The starting design was an 83-residue minibinder that laid two helices against an autophagy-related protein from Arthrodermataceae.

Target sequence: MPSFKKNHSFERRKREASNTLQHQPDHIPLVCEKEENSDIVGVDCCKMLVPKELLVGQLMHVLRDRLKLPPEKALFILINNQLPSNSSLLSTVYDTHKDEDGFLYVKFMGENTFGTPGEK

Starting binder sequence: GRAEARRALRALQRALIRLFAAHIDELAEIGDQIEDEEDSEEAERKYEEMSRLFRAFKRRLRRVERRGKRAIYRALGLPFPDQ

Structure prediction before any mutation:
Amino acid sequence: MPSFKKNHSFERRKREASNTLQHQPDHIPLVCEKEENSDIVGVDCCKMLVPKELLVGQLMHVLRDRLKLPPEKALFILINNQLPSNSSLLSTVYDTHKDEDGFLYVKFMGENTFGTPGEK
Amino acid sequence: GRAEARRALRALQRALIRLFAAHIDELAEIGDQIEDEEDSEEAERKYEEMSRLFRAFKRRLRRVERRGKRAIYRALGLPFPDQ
């Protein structure tokens, strides 16, 4: 279970996402959380509000910058346990994969956490 | 040539990433202020600030894209469409 969901009730999360979307309809509310088994150091979870124009590949670069990942370290993300295409618009991913609470949950991990058959 | 075009494309990609990151950081700072704000009128002013920042971001995004595209067309020896 994502850490954000453990620490916030469904009703609070839903209210927060709804209020954000009402005020910022050109943005997508994200919850980005580290995969439990990942060796990535730093922030385990962050809420982000991103423009609809953002691509998945661009989000990954924004995350790398926030995590201060050196260029030789790989970063992967999963959305609903799937590897999204780097060329996908986050707004399209959001419309398809948003949680019932209104947030899009993004799990991030490094190379050492291949618990799924997905490749690096 | 192709090498020059590849360099121009990578430069555009980096510029776009910097622009998105800066905008996301600005909104995160304001979002933190809204989370701490109990005055609903002040919270609404902060949301309006986010909207202003987004409009400025959109203008800068268009400028960055146009400059980047122009560089790529030049590298390929193609005339740049004026759009």
């Amino acid at each position: 279970m994502p850490s954000f969901k453990k620490n916030h009730s469904f009703e609070r999360r839903k209210r927060e996402a709804s209020n954000t979307l009402q005020h910022q309809p050109d943005h997508i509310p994200l919850v980005c959380e580290k995969e439990e088994n990942s060796d990535i150091v730093g922030v385990d979870c962050c809420k982000m509000l991103v423009p609809k124009e953002l691509l998945v590949g661009q989000l990954m670069h924004v995350l790398r910058d926030r995590l201060k990942l050196p260029p030789e370290k790989a970063l992967f993300i999963l959305i609903n346990n799937q590897l999204p295409s780097n060329s996908s618009l986050l707004s399209t991913v959001y419309d398809t994969h948003k949680d019932e609470d209104g947030f899009l949950y993004v799990k991030f991990m490094g190379e050492n956490t291949f618990g799924t058959p997905g490749e690096k | 040539g192709r090498a020059e075009a590849r360099r121009a494309l990578r430069a555009l990609q980096r510029a776009l990433i910097r622009l998105f990151a800066a905008h996301i950081d600005e909104l995160a700072e304001i979002g933190d202020q809204i989370e701490d704000e109990e005055d609903s009128e002040e919270a609404e002013r902060k949301y309006e600030e986010m909207s202003r920042l987004f409009r400025a971001f959109k203008r800068r995004l268009r400028r960055v894209e146009r400059r980047g595209k122009r560089a790529i067309y030049r590298a390929l020896g193609l005339p740049f469409p004026d759009q």

On the binder's first helix, F20 and I24 covered a largely nonpolar patch formed by target V50, P51, L54 and V62, while L27 lay against target H27 and L49. Binder H23 hydrogen-bonded to target H27, and binder D25 and E35 formed salt bridges with target R66 and K47, respectively. The second helix ran from target N19, H23 and Q24 across to P51 and E53. All structures and binding effects described here were computed rather than measured, and they may be mistaken.

Each trial mutated the best binder so far, called the reference, and was judged against it. The first, I24S/L27M, was predicted to underperform the starting design by a wide margin. The variant could not be placed reliably on the target, so its contacts were unknown. Serine would lack the hydrocarbon that I24 had set against target V50, P51 and V62, a plausible cost, but the two mutations were not separated.

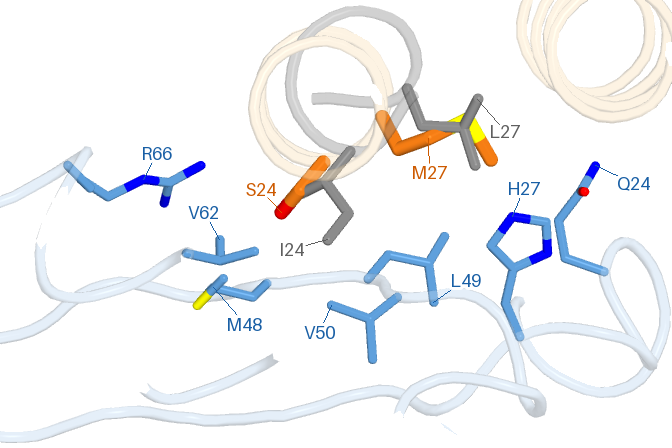
Binder mutations I24S/L27M near target H27, L49, V50 and V62, with old side chains in gray, new ones in orange and target residues in blue. The close-ups each come from a single predicted structure, whose polar contacts are dashed; only those that persist from model to model count as bonds in the text.

In the second trial, G31W taken alone was predicted to bind far more tightly than the reference. The glycine, on the first helix, had made no lasting contact. Tryptophan rested against target T20, P29, K47, M48, L49 and F103 and hydrogen-bonded to T20, while binder E44 gained packing on target H23. The indole apparently filled a vacant pocket, offering both a broad nonpolar face and a hydrogen-bond donor. This variant became the reference.

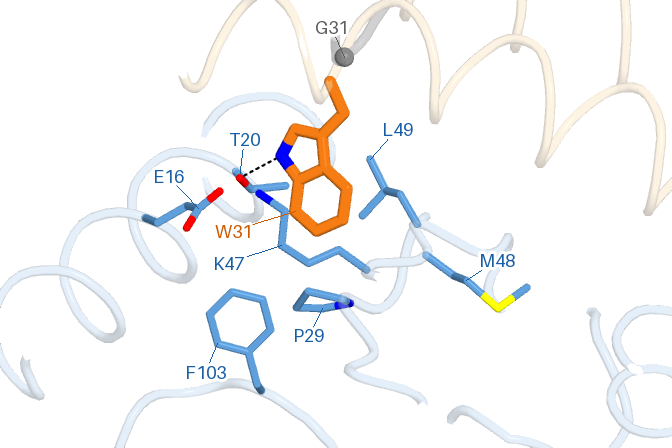
Binder mutation G31W among target T20, P29, K47, M48, L49 and F103.

With M50W, the third trial, modelled binding was severely compromised. Methionine on the second helix had touched target Q24, and tryptophan reached T20, H23 and L49 as well. Binder W31 added contacts with target E16, but binder E44 lost its hold on target H23, and binder Y47 lost its backbone hydrogen bond with target Q24. The bulky ring probably made room for itself at its neighbours' expense, and M50 was retained.

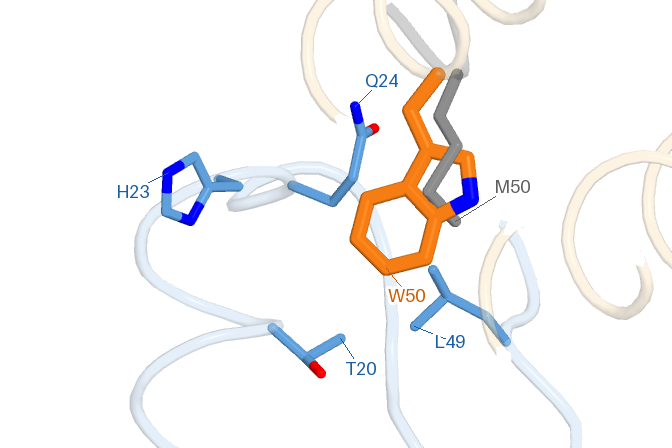
Binder mutation M50W beside target T20, H23, Q24 and L49.

The fourth trial, I17V, amounted to a neutral mutation for predicted binding. Valine leaned on target H61 from the first helix just as isoleucine had, suggesting that the extra carbon contributed little. The reference stayed as it was.

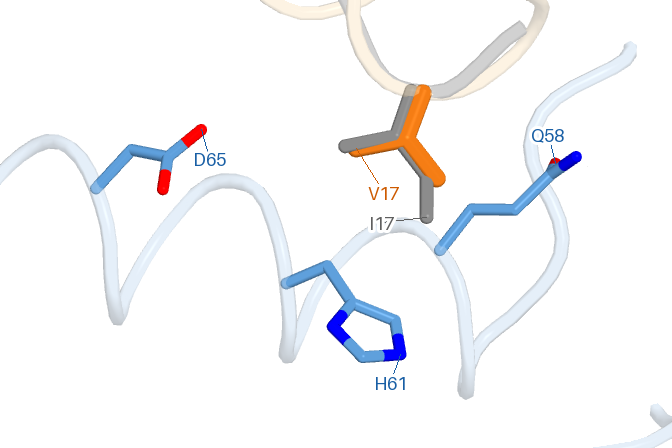
Binder mutation I17V near target Q58, H61 and D65.

As for I17W, the fifth trial, the variant was expected to bind much like the reference. Tryptophan kept the contact with target H61 and extended to D65 without evident benefit. Since smaller and larger side chains fared alike, this position seemed to lie on a tolerant rim of the interface, and I17 remained.

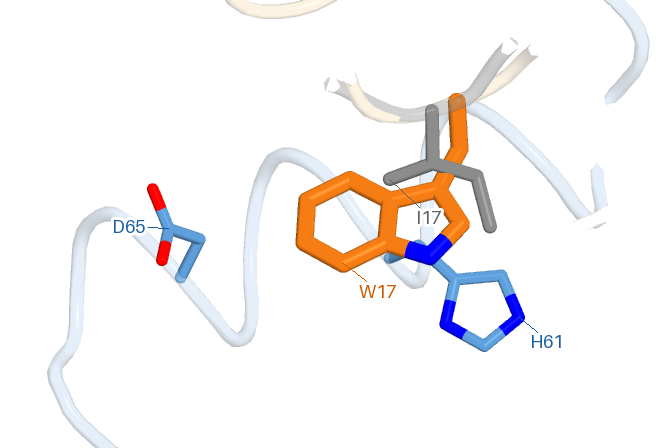
Binder mutation I17W beside target H61 and D65.

The sixth trial, I24Q, fell far below the reference in predicted binding. Isoleucine had nestled against target M48, V50, P51 and V62. Glutamine kept only the M48 contact and formed a hydrogen bond to the backbone of target L49. That bond apparently could not repay the lost packing and the cost of drawing an amide out of water. The mutation was dropped.

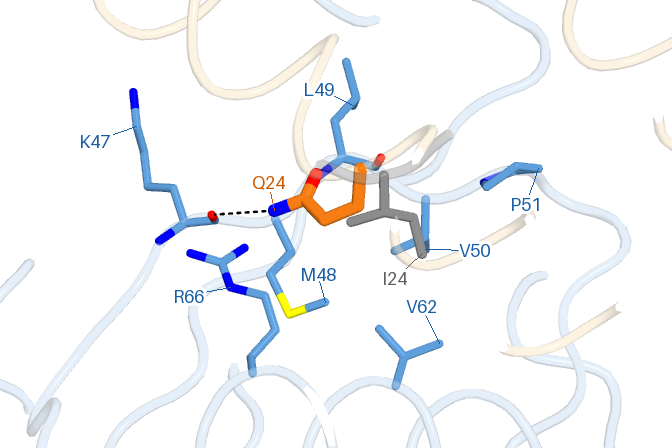
Binder mutation I24Q among target M48, L49, V50, P51 and V62.

Taken as a pair, R2L/W31L in the seventh trial was expected to bind far less tightly than the reference. Binder position 2 had no persistent contact with either side chain. At position 31, leucine only grazed target K47 and L49, giving up the indole's extensive packing and its hydrogen bond to target T20. An underfilled pocket was the likelier cause, consistent with the earlier comparison of glycine and tryptophan. Neither mutation was kept.

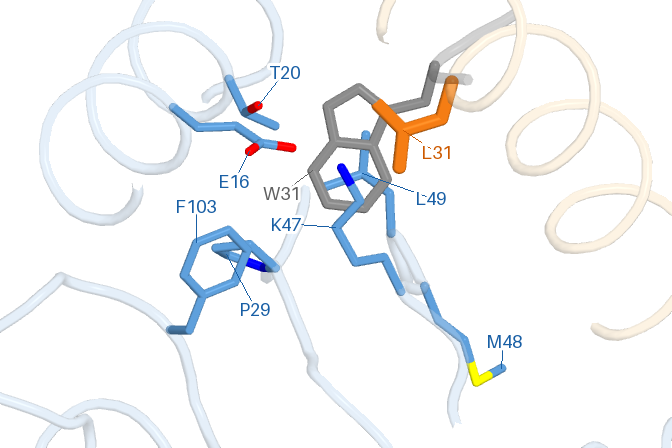
Binder mutation W31L among target T20, P29, K47, M48, L49 and F103.

With Y47W/F54Y, the eighth trial, modelled binding improved. Both positions lay on the second helix. Tryptophan at 47 preserved the tyrosine's packing on target H23 and backbone hydrogen bond with Q24, and it added packing on T20 and Q24. Tyrosine at 54 still lay against target D26 and H27 but also touched and hydrogen-bonded to E53, whose carboxylate is a natural partner for a phenolic hydroxyl.

Nearby, binder K58 and L61 gained packing on target E53, while binder W31 and E44 lost packing on target P29 and H23, respectively. The broader ring, the new hydrogen bond or both could have supplied the gain. The pair joined G31W in the new reference.

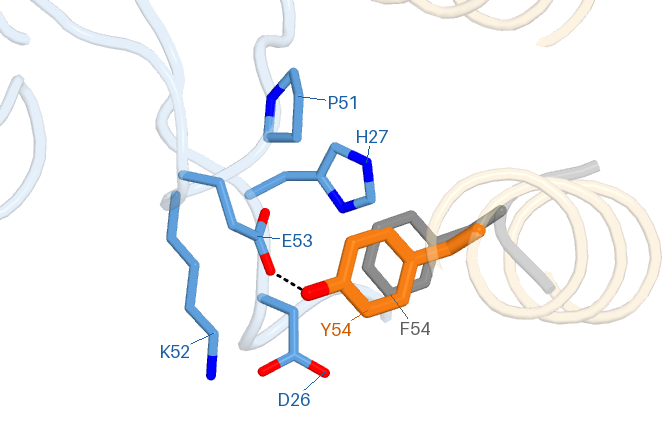
Binder mutation F54Y near target D26, H27, P51 and E53.

The ninth trial, I17V/E35D, counted as neutral for predicted binding and was not carried forward. Valine again maintained the contact with target H61. Binder E35, on the first helix, had paired with target K47 while lying close to the like-charged target E16, and the shorter aspartate engaged neither. Losing an attraction along with a repulsion may have roughly balanced out. Binder E44 also lost its hydrogen bond to target H23.

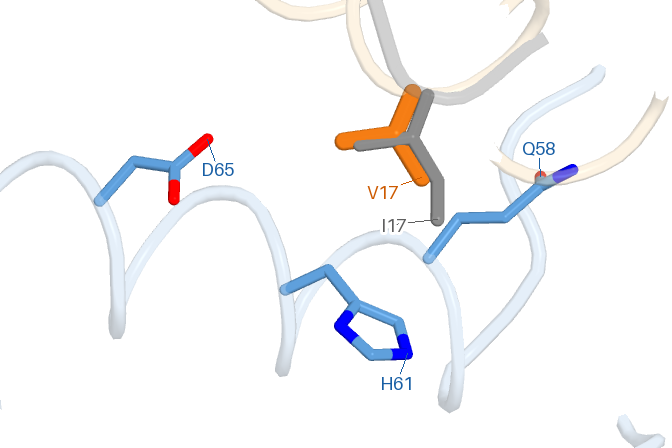
Binder mutation I17V with target Q58, H61 and D65.

In the case of F20Y/M50V, the tenth trial, the variant was predicted to bind more loosely. Tyrosine met the same target residues as phenylalanine, namely P51, E53, L54 and Q58, and valine still touched target Q24. Binder W31 regained target P29, but binder W47 lost its backbone hydrogen bond with target Q24, and binder L61 parted from target E53. A hydroxyl near a nonpolar patch or a shorter side chain at 50 might have disturbed the fit, and the trial could not tell which. Both were set aside.

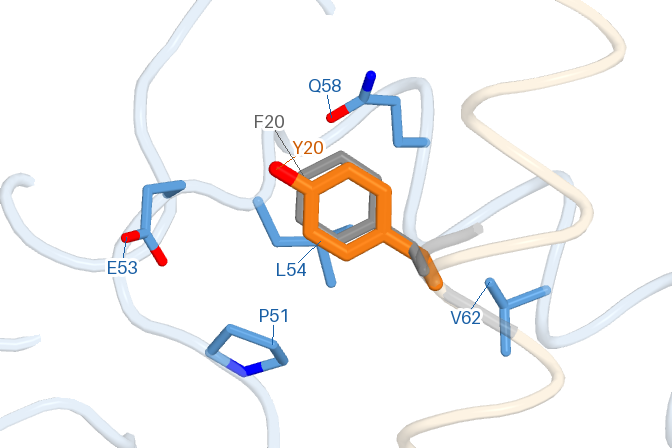
Binder mutation F20Y among target P51, E53, L54, Q58 and V62.

The eleventh trial, I24L/D25P, underperformed the reference in computed binding and was not adopted. Leucine retained target V50 and V62 but missed P51, and proline removed the salt bridge to target R66. Binder H23 also lost its hydrogen bond to target H27, although binder W31, M50 and Y54 picked up packing. Proline lacks a backbone NH and may have strained the first helix, but that effect could not be separated from the lost charge or leucine's different shape.

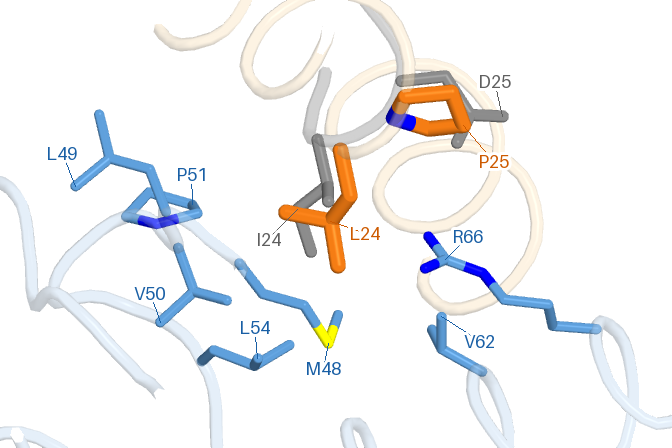
Binder mutations I24L/D25P near target V50, P51, V62 and R66.

Taken together, Q13N/E35D in the twelfth trial gave a variant expected to bind about as tightly as the reference, which stood. Neither amide at binder position 13 engaged the target steadily. Aspartate at 35 again withdrew from both target K47 and E16, supporting the idea that this salt bridge offered little net benefit.

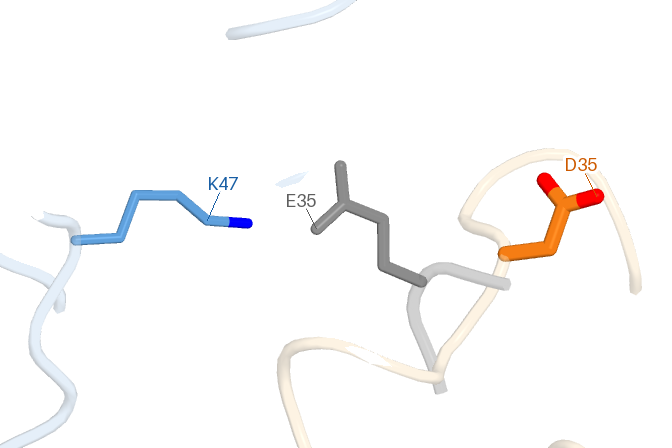
Binder mutation E35D beside target K47.

With M50I, the thirteenth trial, modelled binding was essentially untouched. Isoleucine lay against target Q24 as methionine had, and binder W31 recovered its contact with target P29. The site seemed to accept a nonpolar side chain of similar volume much more readily than an indole. The reference kept its methionine.

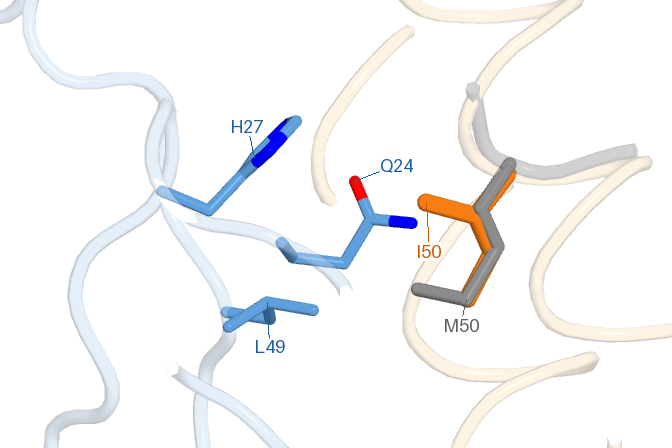
Binder mutation M50I near target Q24, H27 and L49.

The fourth change of charge or polarity on the first helix aside, F20D in the fourteenth trial represented a large downgrade in predicted binding. Phenylalanine had covered target P51, E53, L54 and Q58, whereas aspartate merely brushed L54, Q58 and V62. Binder Y54, K58 and L61 all lost packing on target E53, and new contacts from binder W31 and M50 did not compensate. A short carboxylate was probably ill suited both to the nonpolar patch and to the acidic target E53 beside it. F20 was retained.

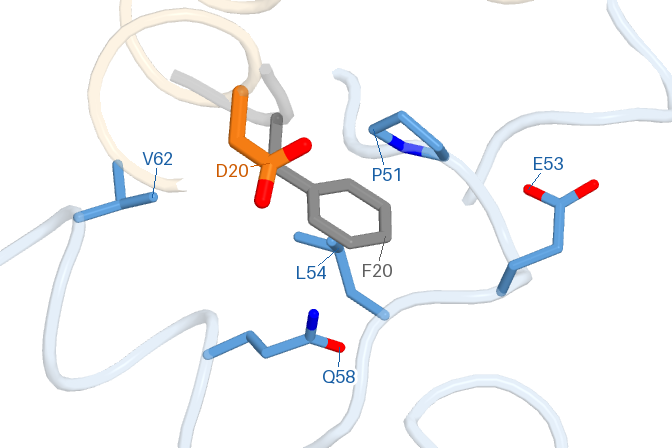
Binder mutation F20D among target P51, E53, L54, Q58 and V62.

As for Q13N/R60E, the fifteenth trial, the variant was predicted to bind much as the reference did. Position 13 on the binder's first helix and position 60 on its second had no stable target contact before or after, which probably explained why even a charge reversal was tolerated. Neither mutation was taken up.

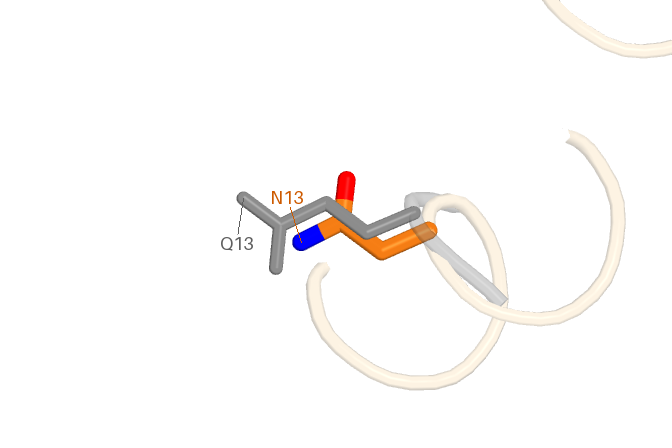
Binder mutation Q13N, with no target residue near enough to be drawn.

The sixteenth trial, K58Y, roughly matched the reference in computed binding. The lysine, on the second helix, had both rested on target E53 and formed a salt bridge with it, and tyrosine kept only the packing. The charge pair may have been worth little in competition with water, or the ring may have made up for it. K58 stayed.

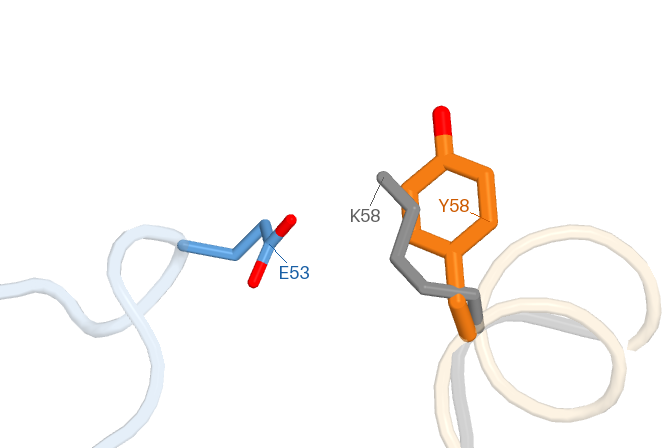
Binder mutation K58Y beside target E53.

Taken jointly, F20L/K58R in the seventeenth trial was expected to bind less tightly than the reference. Leucine held target L54 and Q58 but not P51 or E53, and arginine formed no lasting contact despite conserving the charge. Binder I24 lost target P51, binder L27 lost target L49, and binder Y54 lost its hydrogen bond to target E53, while binder I17 and W31 gained some packing. Removing the ring may have loosened this whole region, though arginine could have contributed. The pair was discarded.

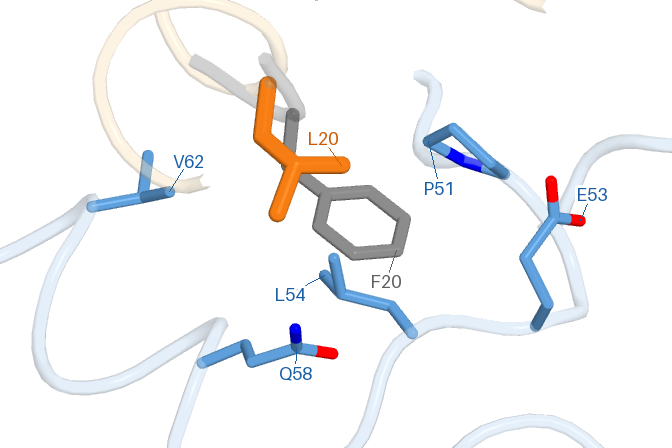
Binder mutation F20L among target P51, E53, L54, Q58 and V62.

The best design overall was therefore G31W/Y47W/F54Y, which had a confidently modelled interface and was predicted to bind far better than the starting design.

Final binder sequence: GRAEARRALRALQRALIRLFAAHIDELAEIWDQIEDEEDSEEAERKWEEMSRLYRAFKRRLRRVERRGKRAIYRALGLPFPDQ

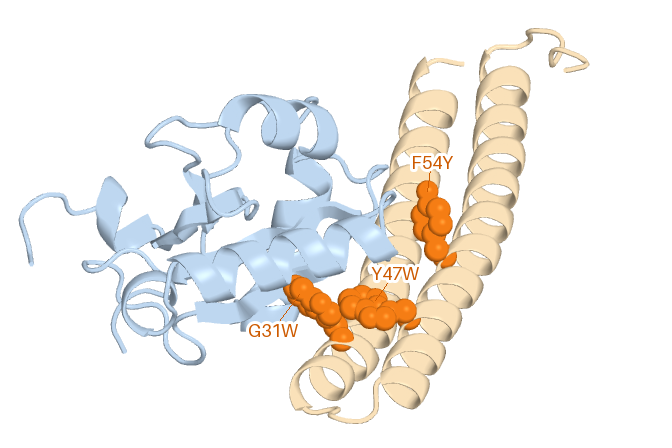
The whole final complex, with the target in pale blue, the binder in pale orange and the side chains changed by G31W/Y47W/F54Y as orange spheres.

The predictions favored a binder anchored by nonpolar side chains along its first helix: phenylalanine at 20 over target P51 and L54, isoleucine at 24 against target V50, P51 and V62, and tryptophan at 31 in the pocket lined by target T20, K47, M48, L49 and F103. On the second helix they favored tryptophan at 47 together with tyrosine at 54, a pair that spanned target T20, H23 and Q24 at one end and hydrogen-bonded to target E53 at the other. Between them, binder position 50 suited a medium-sized nonpolar residue such as methionine or isoleucine. Binder positions 13, 17, 35, 58 and 60 tolerated the replacements tried, even where a salt bridge was lost.

The predictions argued most clearly against aspartate at binder position 20, glutamine at 24, tryptophan at 50 and a side chain too small to fill the pocket at 31. Tyrosine or leucine at 20, serine or leucine at 24, and proline at 25 also warranted caution, though each was tried only alongside another mutation. Across these trials, the modelled target rewarded filling its nonpolar sites without displacing the contacts around them.